Scientist: This site mixes greasy leucines and aromatic rings with charged and polar side chains, mostly on helices. How does a nanobody cover the first kind without stranding the second? The target is SH3 domain-binding glutamic acid-rich-like protein isoform X1, from Lingula unguis.

Target sequence: MVIKLYMSSLSGSTEIKKKQSKIKDLLESLKIEFEEIDISDHRNEKQKEFMRNNSKGKKEGETPIAPQLFNDDKYLGDYDAFLDATENEQIYEFFQLQSPKKDKKSEEVITNKNGDVEEEEKTDKEKEQDSTSVEDEIKSED

Starting nanobody: DVQLVESGGGLVQPGGSLRLSCAASESISDFFFMAWYRQGPGEQRELVAVIFSGGNAIYADSVKGRFTISRDNAKNMVYLLMSNLRPEDTAVYYCNRASSAPWGQGTQVTVSS

The two are predicted to dock like this:
């Protein structure tokens, strides 16, 4: 399962270059592994054709342009979809990845195992309630 | 080149609080995001929190609910408010705009009884 960033290193557009850098910088900062595929490289003509055939253009009939994001061969979206995911705090869902989990037993165990209306430690929890913490929205974890 | 200067670290007891500051040499309003990272002894640098230009944030699970990242574009400052500190939060803390950009000196946080 490999995130693929189709990009153009030879784009004359400052806006396209900025969009490509924003995606790359965030993926690197989140330690999300990805492969860059430079569609301006003539050796990648097949990959360029794949991107164009499997991405959605801005308008019907319009040729898709870099940058485009895939998980293996599954289309994820363009820069606008990526940006929407950052604004809605849905980055991991957008890339179809699990959120980085904290060490889940942060509550020790009150722990330990066993049901009973427990006490302990925790479990806890009880933890599964209507907590409105931001970190809970991306469970797998905070 | 943007220079980032971290400050606000120190020695604090478990359960205590600190606020870290990151001063930028130029406007941070043009950056897509700013982030705090930390590196404990013998460990790799890890992400702590990200704040996007729109003000929304992402936190590492180990700090959710205890740390708050914020930004002040007018002052070119990014902050990390750390509460309920634990010994495992001991590290040098860095801010940066991208992991590929040059790193500053960082600010040491030591949580010890």

Colleague: Structures and outcomes here are all computed, with nothing measured in a lab. Numbering runs sequentially along each chain, not by an antibody scheme. Replacements are always in the binder, and the residues they touch are the target's. Each design is compared with the reference, the best so far, initially the starting nanobody.

Scientist: Take alanine 98 to serine and serine 99 to alanine, in CDR3. Ala98 rests against Asp25, and the backbone of Ser99 hydrogen-bonds to Ser29. Is this design predicted to outperform the reference?

Colleague: No, they perform alike, so the reference stays. Both contacts survive a shift in pose. A backbone hydrogen bond needs no particular side chain, which probably explains the tolerance.

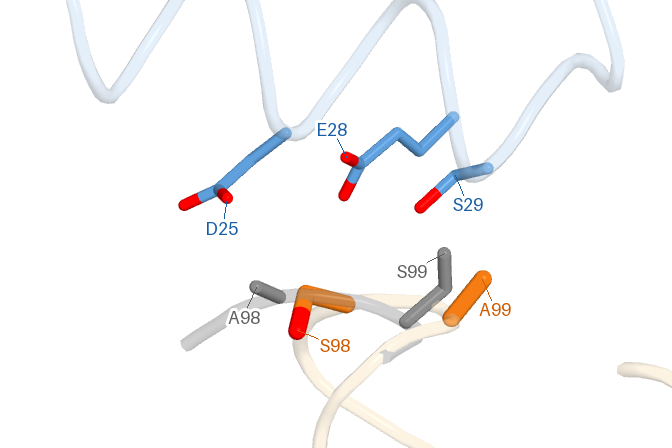
Alanine 98 to serine and serine 99 to alanine near target Asp25, Glu28 and Ser29, with old side chains gray, new ones orange and target residues blue. The close-ups each come from a single predicted structure, whose polar contacts are dashed; a bond that most other predictions lack is treated as absent in the text.

Scientist: Consider phenylalanine 33 to tyrosine in CDR1, with asparagine 56 to arginine in CDR2. Phe33 lies against Asp25, Leu26 and Ser29; Asn56 hydrogen-bonds to the Thr86 backbone and touches Glu89. How would you characterise predicted binding?

Colleague: Severely impaired, with no reliable pose to inspect. The added hydroxyl or the long arginine might crowd the interface, but I can't separate them.

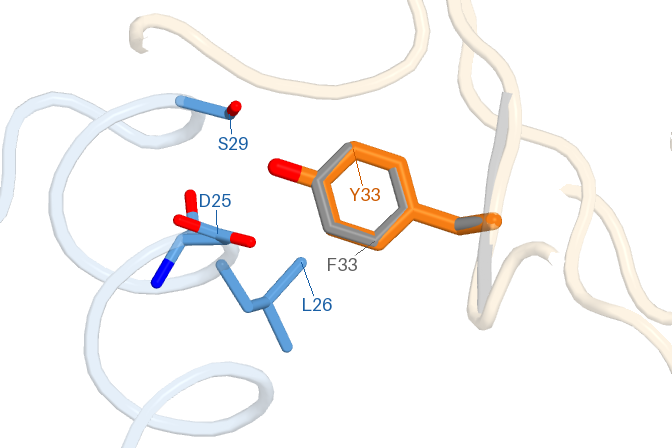
Phenylalanine 33 to tyrosine, laid onto the reference pose beside target Asp25, Leu26 and Ser29.

Scientist: Now asparagine 56 to arginine comes with phenylalanine 32 to leucine. The CDR1 ring of Phe32 sits among Lys22, Phe82, Leu83 and Thr86. Does that make a better predicted binder?

Colleague: No, a much worse one, again without a dependable pose. Arginine is common to both designs, which makes it suspect, though losing the ring may also cost something.

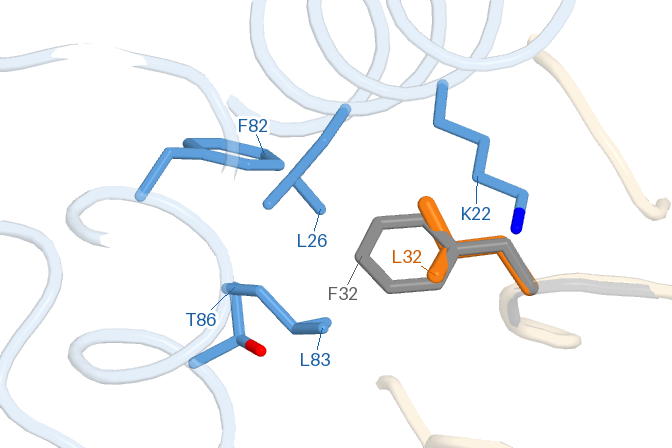
Phenylalanine 32 to leucine, laid onto the reference pose among target Lys22, Leu26, Phe82, Leu83 and Thr86.

Scientist: What about phenylalanine 33 to isoleucine, with serine 100 to threonine? Phe33 covers Asp25, Leu26 and Ser29, while Ser100, in CDR3, just grazes Asp25 and Glu28. Does the design outperform the reference?

Colleague: No, it's predicted to underperform. Ile33 keeps Asp25 and Leu26 but misses Ser29, and Thr100 only brushes Glu28. As the pose shifts, binder Ser99 loses its bond to Ser29, and binder Asn56 leaves Glu89. A branched side chain may cover this helix less well than a flat ring.

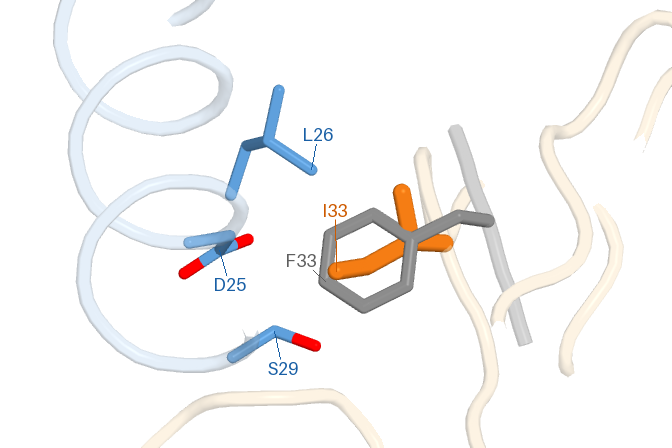
Phenylalanine 33 to isoleucine beside target Asp25, Leu26 and Ser29.

Scientist: Take phenylalanine 52 to tryptophan, with serine 99 to asparagine. Phe52, in CDR2, touches Leu26 and Thr86, and Ser99 has its backbone bond to Ser29. What is the predicted effect?

Colleague: Greatly impaired binding, and no trustworthy pose. Tryptophan may be too bulky there, although asparagine could share the blame.

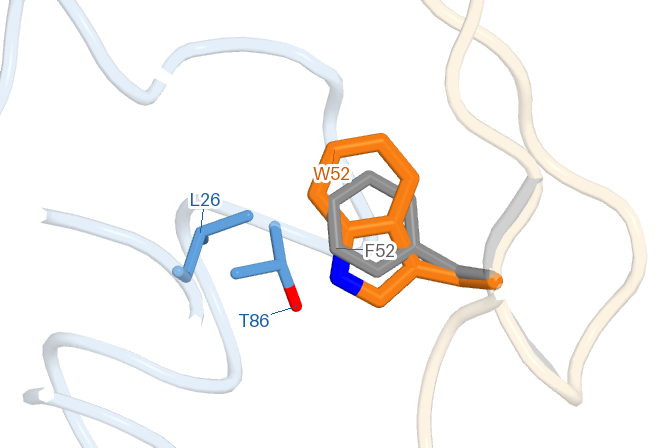
Phenylalanine 52 to tryptophan, laid onto the reference pose near target Leu26 and Thr86.

Scientist: Consider glycine 54 to histidine and alanine 57 to threonine, both in CDR2. Gly54 makes no lasting contact, and Ala57 skims Glu89. Is this a better binder?

Colleague: Yes, by prediction, and it becomes the reference. His54 hydrogen-bonds to Thr86 and lies against Thr86 and Glu87, while Thr57 still only skims Glu89. In the shifted pose, binder Phe52 reaches Ile91, and binder Asn56 trades its Glu89 contact for a bond to the Glu87 backbone. A polar ring plausibly suits this polar helix end, but histidine's share isn't isolated.

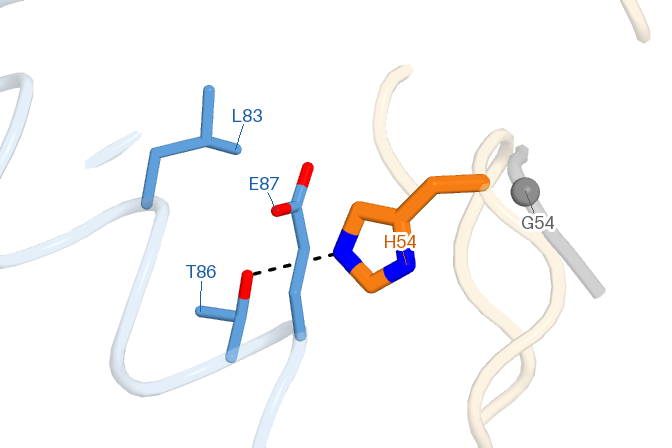
Glycine 54 to histidine near target Leu83, Thr86 and Glu87, with the old binder laid onto the new pose.

Scientist: Then phenylalanine 52 to serine, with serine 99 to tryptophan. Phe52 now spans Leu26, Thr86 and Ile91, and Ser99 still bonds to Ser29. Does this outperform the new reference?

Colleague: No, it's predicted to underperform badly, with no credible pose. Serine would probably leave that hydrophobic patch uncovered, and tryptophan's bulk may add trouble.

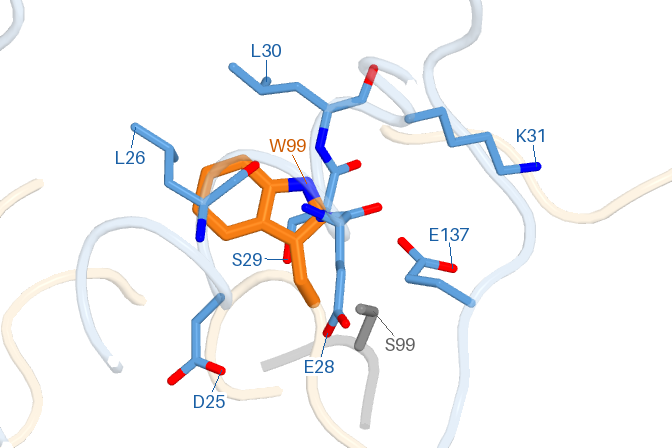
Serine 99 to tryptophan, laid onto the reference pose near target Glu28, Ser29, Leu30 and Lys31.

Scientist: Take serine 99 to glycine and serine 100 to leucine, where the old residues bond to Ser29 and graze Asp25 and Glu28, respectively. How would you describe binding?

Colleague: Heavily impaired, in the prediction. The pose shifts and neither new residue stays in touch with the target. Glycine may loosen the loop, and leucine is an unlikely partner for acidic neighbours.

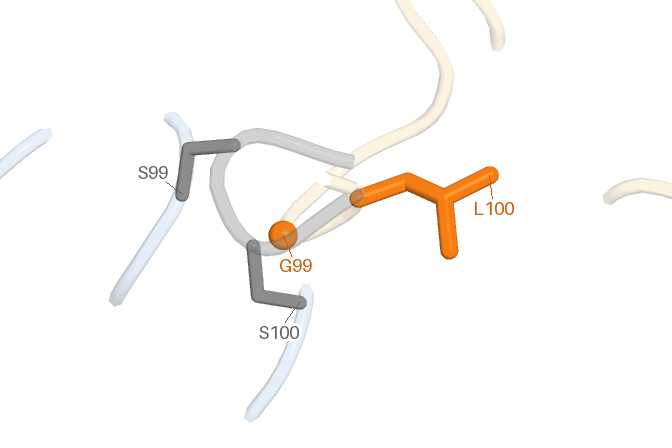
Serine 99 to glycine and serine 100 to leucine, with the old binder laid onto the new pose and no target residue near enough to draw.

Scientist: What of isoleucine 58 to leucine, with serine 99 to tyrosine? Ile58, in CDR2, touches Ile91, and Ser99 offers its backbone to Ser29. Is the predicted binder better?

Colleague: Yes, and both replacements enter the reference. With a shift in pose, Leu58 meets Leu30. Tyr99 keeps the backbone bond and lies along Glu28, Ser29 and Lys31. The gain could come from leucine's hydrophobic fit, the ring's added coverage, or both.

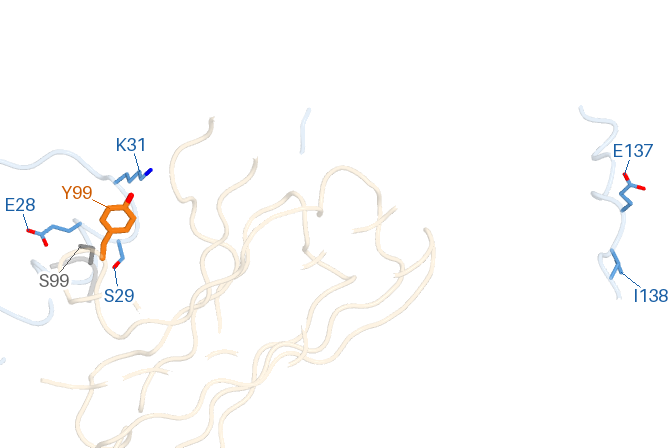
Serine 99 to tyrosine beside target Glu28, Ser29 and Lys31.

Scientist: Consider histidine 54 to glycine and asparagine 56 to glycine. His54 bonds to Thr86, Asn56 bonds to the Thr86 and Glu87 backbone, and both lean on Glu87. Does this outperform the reference?

Colleague: No, they're predicted to perform alike, and the reference stands. The pose is different, with Gly54 grazing Glu87 and Gly56 brushing Thr86, Glu87 and Glu89. The contacts don't explain why losing those bonds costs so little.

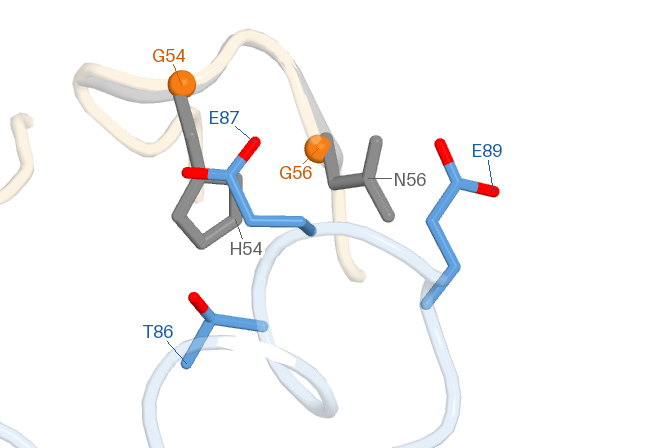
Histidine 54 to glycine and asparagine 56 to glycine near target Thr86, Glu87 and Glu89, with the old binder laid onto the new pose.

Scientist: Now asparagine 56 to leucine, with tyrosine 99 to serine. Asn56 holds the Thr86 and Glu87 backbone, and Tyr99 covers Glu28, Ser29 and Lys31. What's the expected outcome?

Colleague: Sharply impaired binding. Leu56 touches Glu89, Ser99 keeps only its backbone bond, and binder Phe32 regains Thr86 as the pose moves. Serine served at 99 in earlier references, so I suspect leucine, a greasy group beside polar backbone and glutamate.

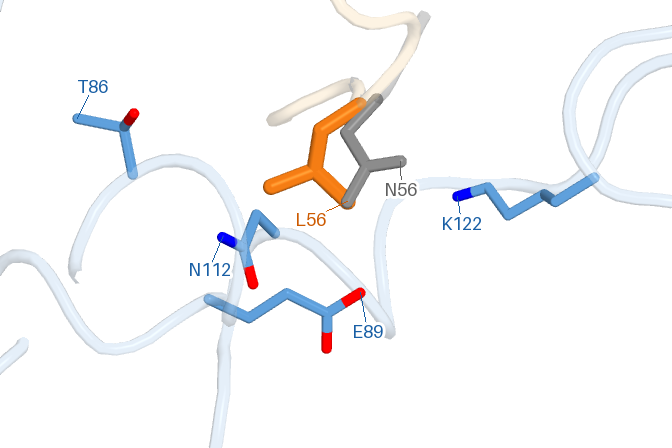
Asparagine 56 to leucine near target Thr86 and Glu89, with the old binder laid onto the new pose.

Scientist: Take serine 53 to aspartate, with asparagine 56 to glycine. Ser53, in CDR2, has no persistent contact, and Asn56 has those backbone bonds. Does that make a better binder?

Colleague: Yes, a better predicted one, and it's the new reference. The pose shifts, yet Asp53 makes no lasting contact and Gly56 merely grazes Thr86, so contacts don't account for it. Perhaps glycine eases the loop's turn, or aspartate steadies it.

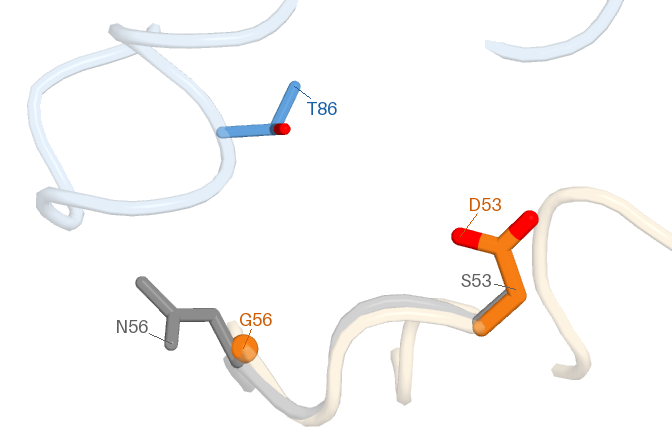
Serine 53 to aspartate and asparagine 56 to glycine, with target Thr86 drawn and the old binder laid onto the new pose.

Scientist: What about phenylalanine 52 to threonine and histidine 54 to threonine? Phe52 covers Leu26, Thr86 and Ile91, and His54 engages Thr86 and Glu87. Does this outperform the reference?

Colleague: No, it's predicted to fall far behind, with no reliable pose. An earlier design tolerates losing His54, so the missing phenylalanine seems the likelier cause.

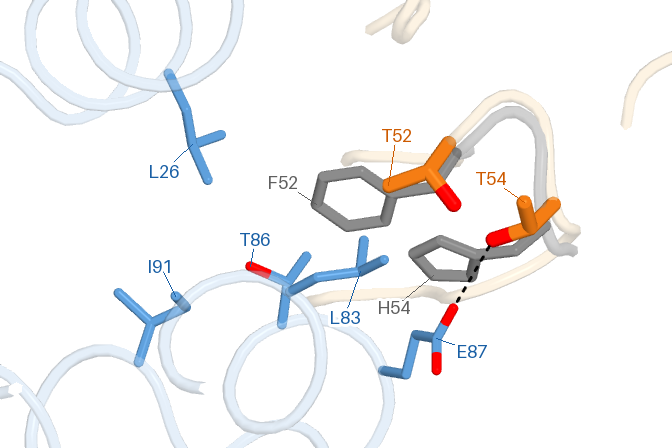
Phenylalanine 52 to threonine and histidine 54 to threonine among target Leu26, Thr86, Glu87 and Ile91.

Scientist: Consider phenylalanine 32 to leucine, with histidine 54 to glycine. Phe32 touches Lys22, Phe82 and Leu83, and His54 bonds to Thr86 and rests on Glu87. How does predicted binding change?

Colleague: It's impaired. The pose shifts, Leu32 swaps Leu83 for Leu26, and Gly54 only brushes Glu87. Binder Thr57 gains hydrogen bonds to Glu89, apparently without making up for the loss of one ring or both.

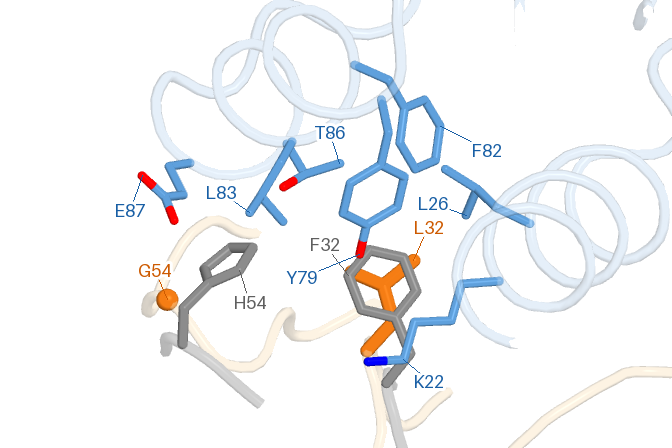
Phenylalanine 32 to leucine and histidine 54 to glycine near target Lys22, Leu26, Phe82, Leu83 and Glu87.

Scientist: Take alanine 98 to serine, with tyrosine 99 to alanine. Ala98 touches Asp25, while Tyr99 lies on Glu28 and Lys31 and bonds to Ser29. Is this a better binder?

Colleague: No, it's predicted to be no different, so the reference stays. Despite a shift, Ser98 keeps Asp25 and Ala99 keeps the backbone bond. That bond probably matters more than the tyrosine ring.

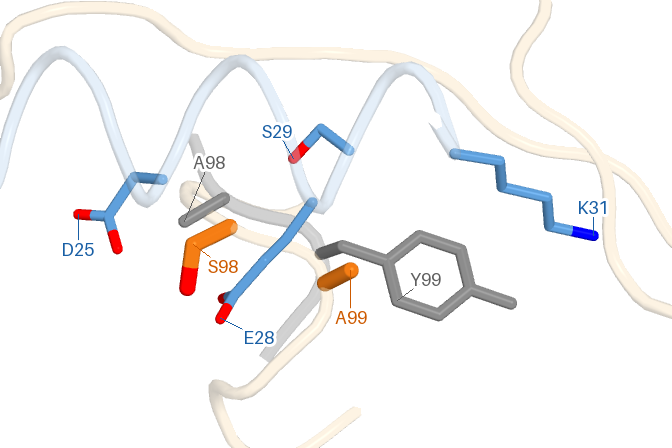
Alanine 98 to serine and tyrosine 99 to alanine beside target Asp25, Glu28, Ser29 and Lys31.

Scientist: Now phenylalanine 32 to histidine, with serine 100 to asparagine. Phe32 sits against Lys22, Phe82 and Leu83, and Ser100 skims Glu28. Does this outperform the reference?

Colleague: No, it's expected to underperform by a wide margin. The pose shifts and His32 loses Leu83, though Asn100 gains a hydrogen bond to Glu28. A polar ring probably suits that hydrophobic patch poorly, and an exposed bond offers little in return.

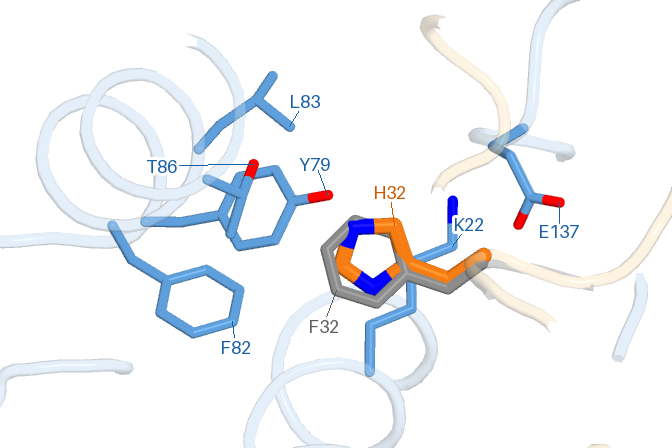
Phenylalanine 32 to histidine near target Lys22, Phe82 and Leu83, with the old binder laid onto the new pose.

Scientist: Consider phenylalanine 33 to isoleucine, with threonine 57 to serine. Phe33 spans Asp25, Leu26 and Ser29, and Thr57 grazes Glu89. What's the predicted result?

Colleague: Impaired binding. Ile33 holds only Leu26, and Ser57 still grazes Glu89. In the shifted pose, binder Arg97 forms a salt bridge with Asp25, but Ser29 loses its packing with binder Tyr37 and its bond from binder Tyr99. Both isoleucine designs loosen the hold on Ser29, suggesting that Phe33 helps seat this helix.

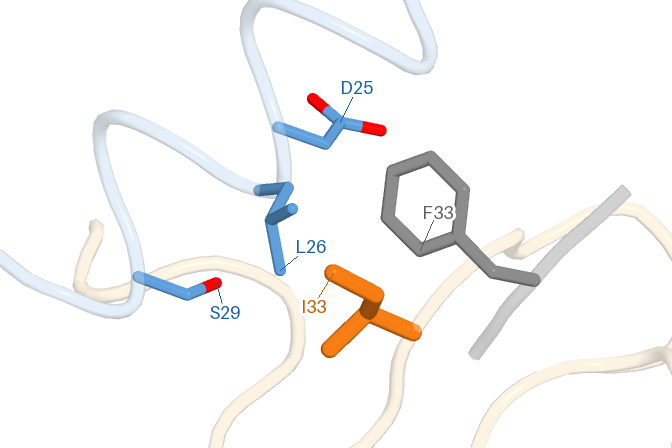
Phenylalanine 33 to isoleucine near target Asp25, Leu26 and Ser29.

Scientist: Take phenylalanine 32 to glutamate and phenylalanine 33 to lysine. Phe32 meets Lys22, Phe82 and Leu83, and Phe33 meets Asp25, Leu26 and Ser29. Do these make a better binder?

Colleague: No, a far worse one by prediction, with no dependable pose. The charges could in principle pair with Lys22 and Asp25, but burying them against leucines and phenylalanine probably costs too much.

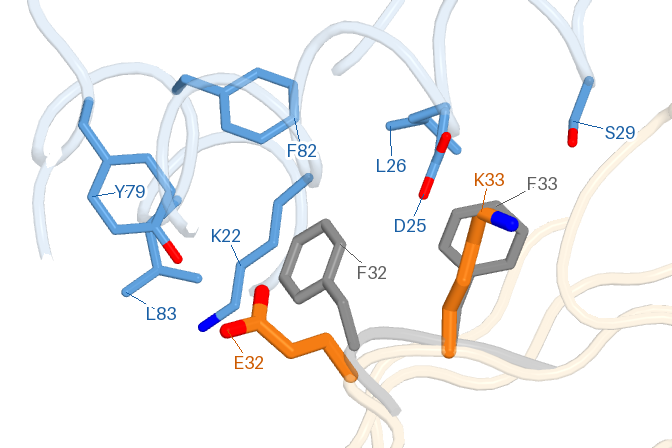
Phenylalanine 32 to glutamate and phenylalanine 33 to lysine, laid onto the reference pose near target Lys22, Asp25, Leu26, Phe82 and Leu83.

Scientist: Which design comes out best overall?

Colleague: The one carrying Asp53, His54, Gly56, Thr57, Leu58 and Tyr99. It's predicted to bind far better than the start, with a confidently modelled interface.

Its sequence: DVQLVESGGGLVQPGGSLRLSCAASESISDFFFMAWYRQGPGEQRELVAVIFDHGGTLYADSVKGRFTISRDNAKNMVYLLMSNLRPEDTAVYYCNRAYSAPWGQGTQVTVSS

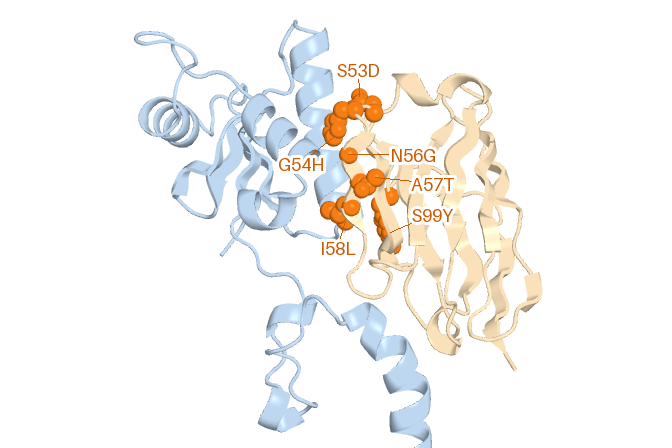
The whole final complex, with the target pale blue, the binder pale orange and side chains that differ from the start as orange spheres.

Scientist: So what does this target want from a binder?

Colleague: The predictions favor three phenylalanines: binder Phe32 against target Lys22, Phe82 and Leu83, Phe33 across Asp25, Leu26 and Ser29, and Phe52 over Leu26, Thr86 and Ile91. Every design altering one fares worse, though always alongside a second replacement. Binder Leu58 extends that hydrophobic cover to Leu30 and Ile91.

Around this core, they favor hydrogen bonds to target Ser29 from binder Tyr37 and the backbone at 99, where tyrosine or alanine serves. In the framework, binder Arg45 makes a backbone bond with Lys31, and Asp61 touches Lys101. Histidine at 54 suits Thr86 and Glu87 without seeming essential, and small residues fit at 98.

They favor glycine or asparagine at 56 over arginine or leucine. Avoid charges in the aromatic core, and don't give up a well-seated ring for an exposed hydrogen bond or salt bridge.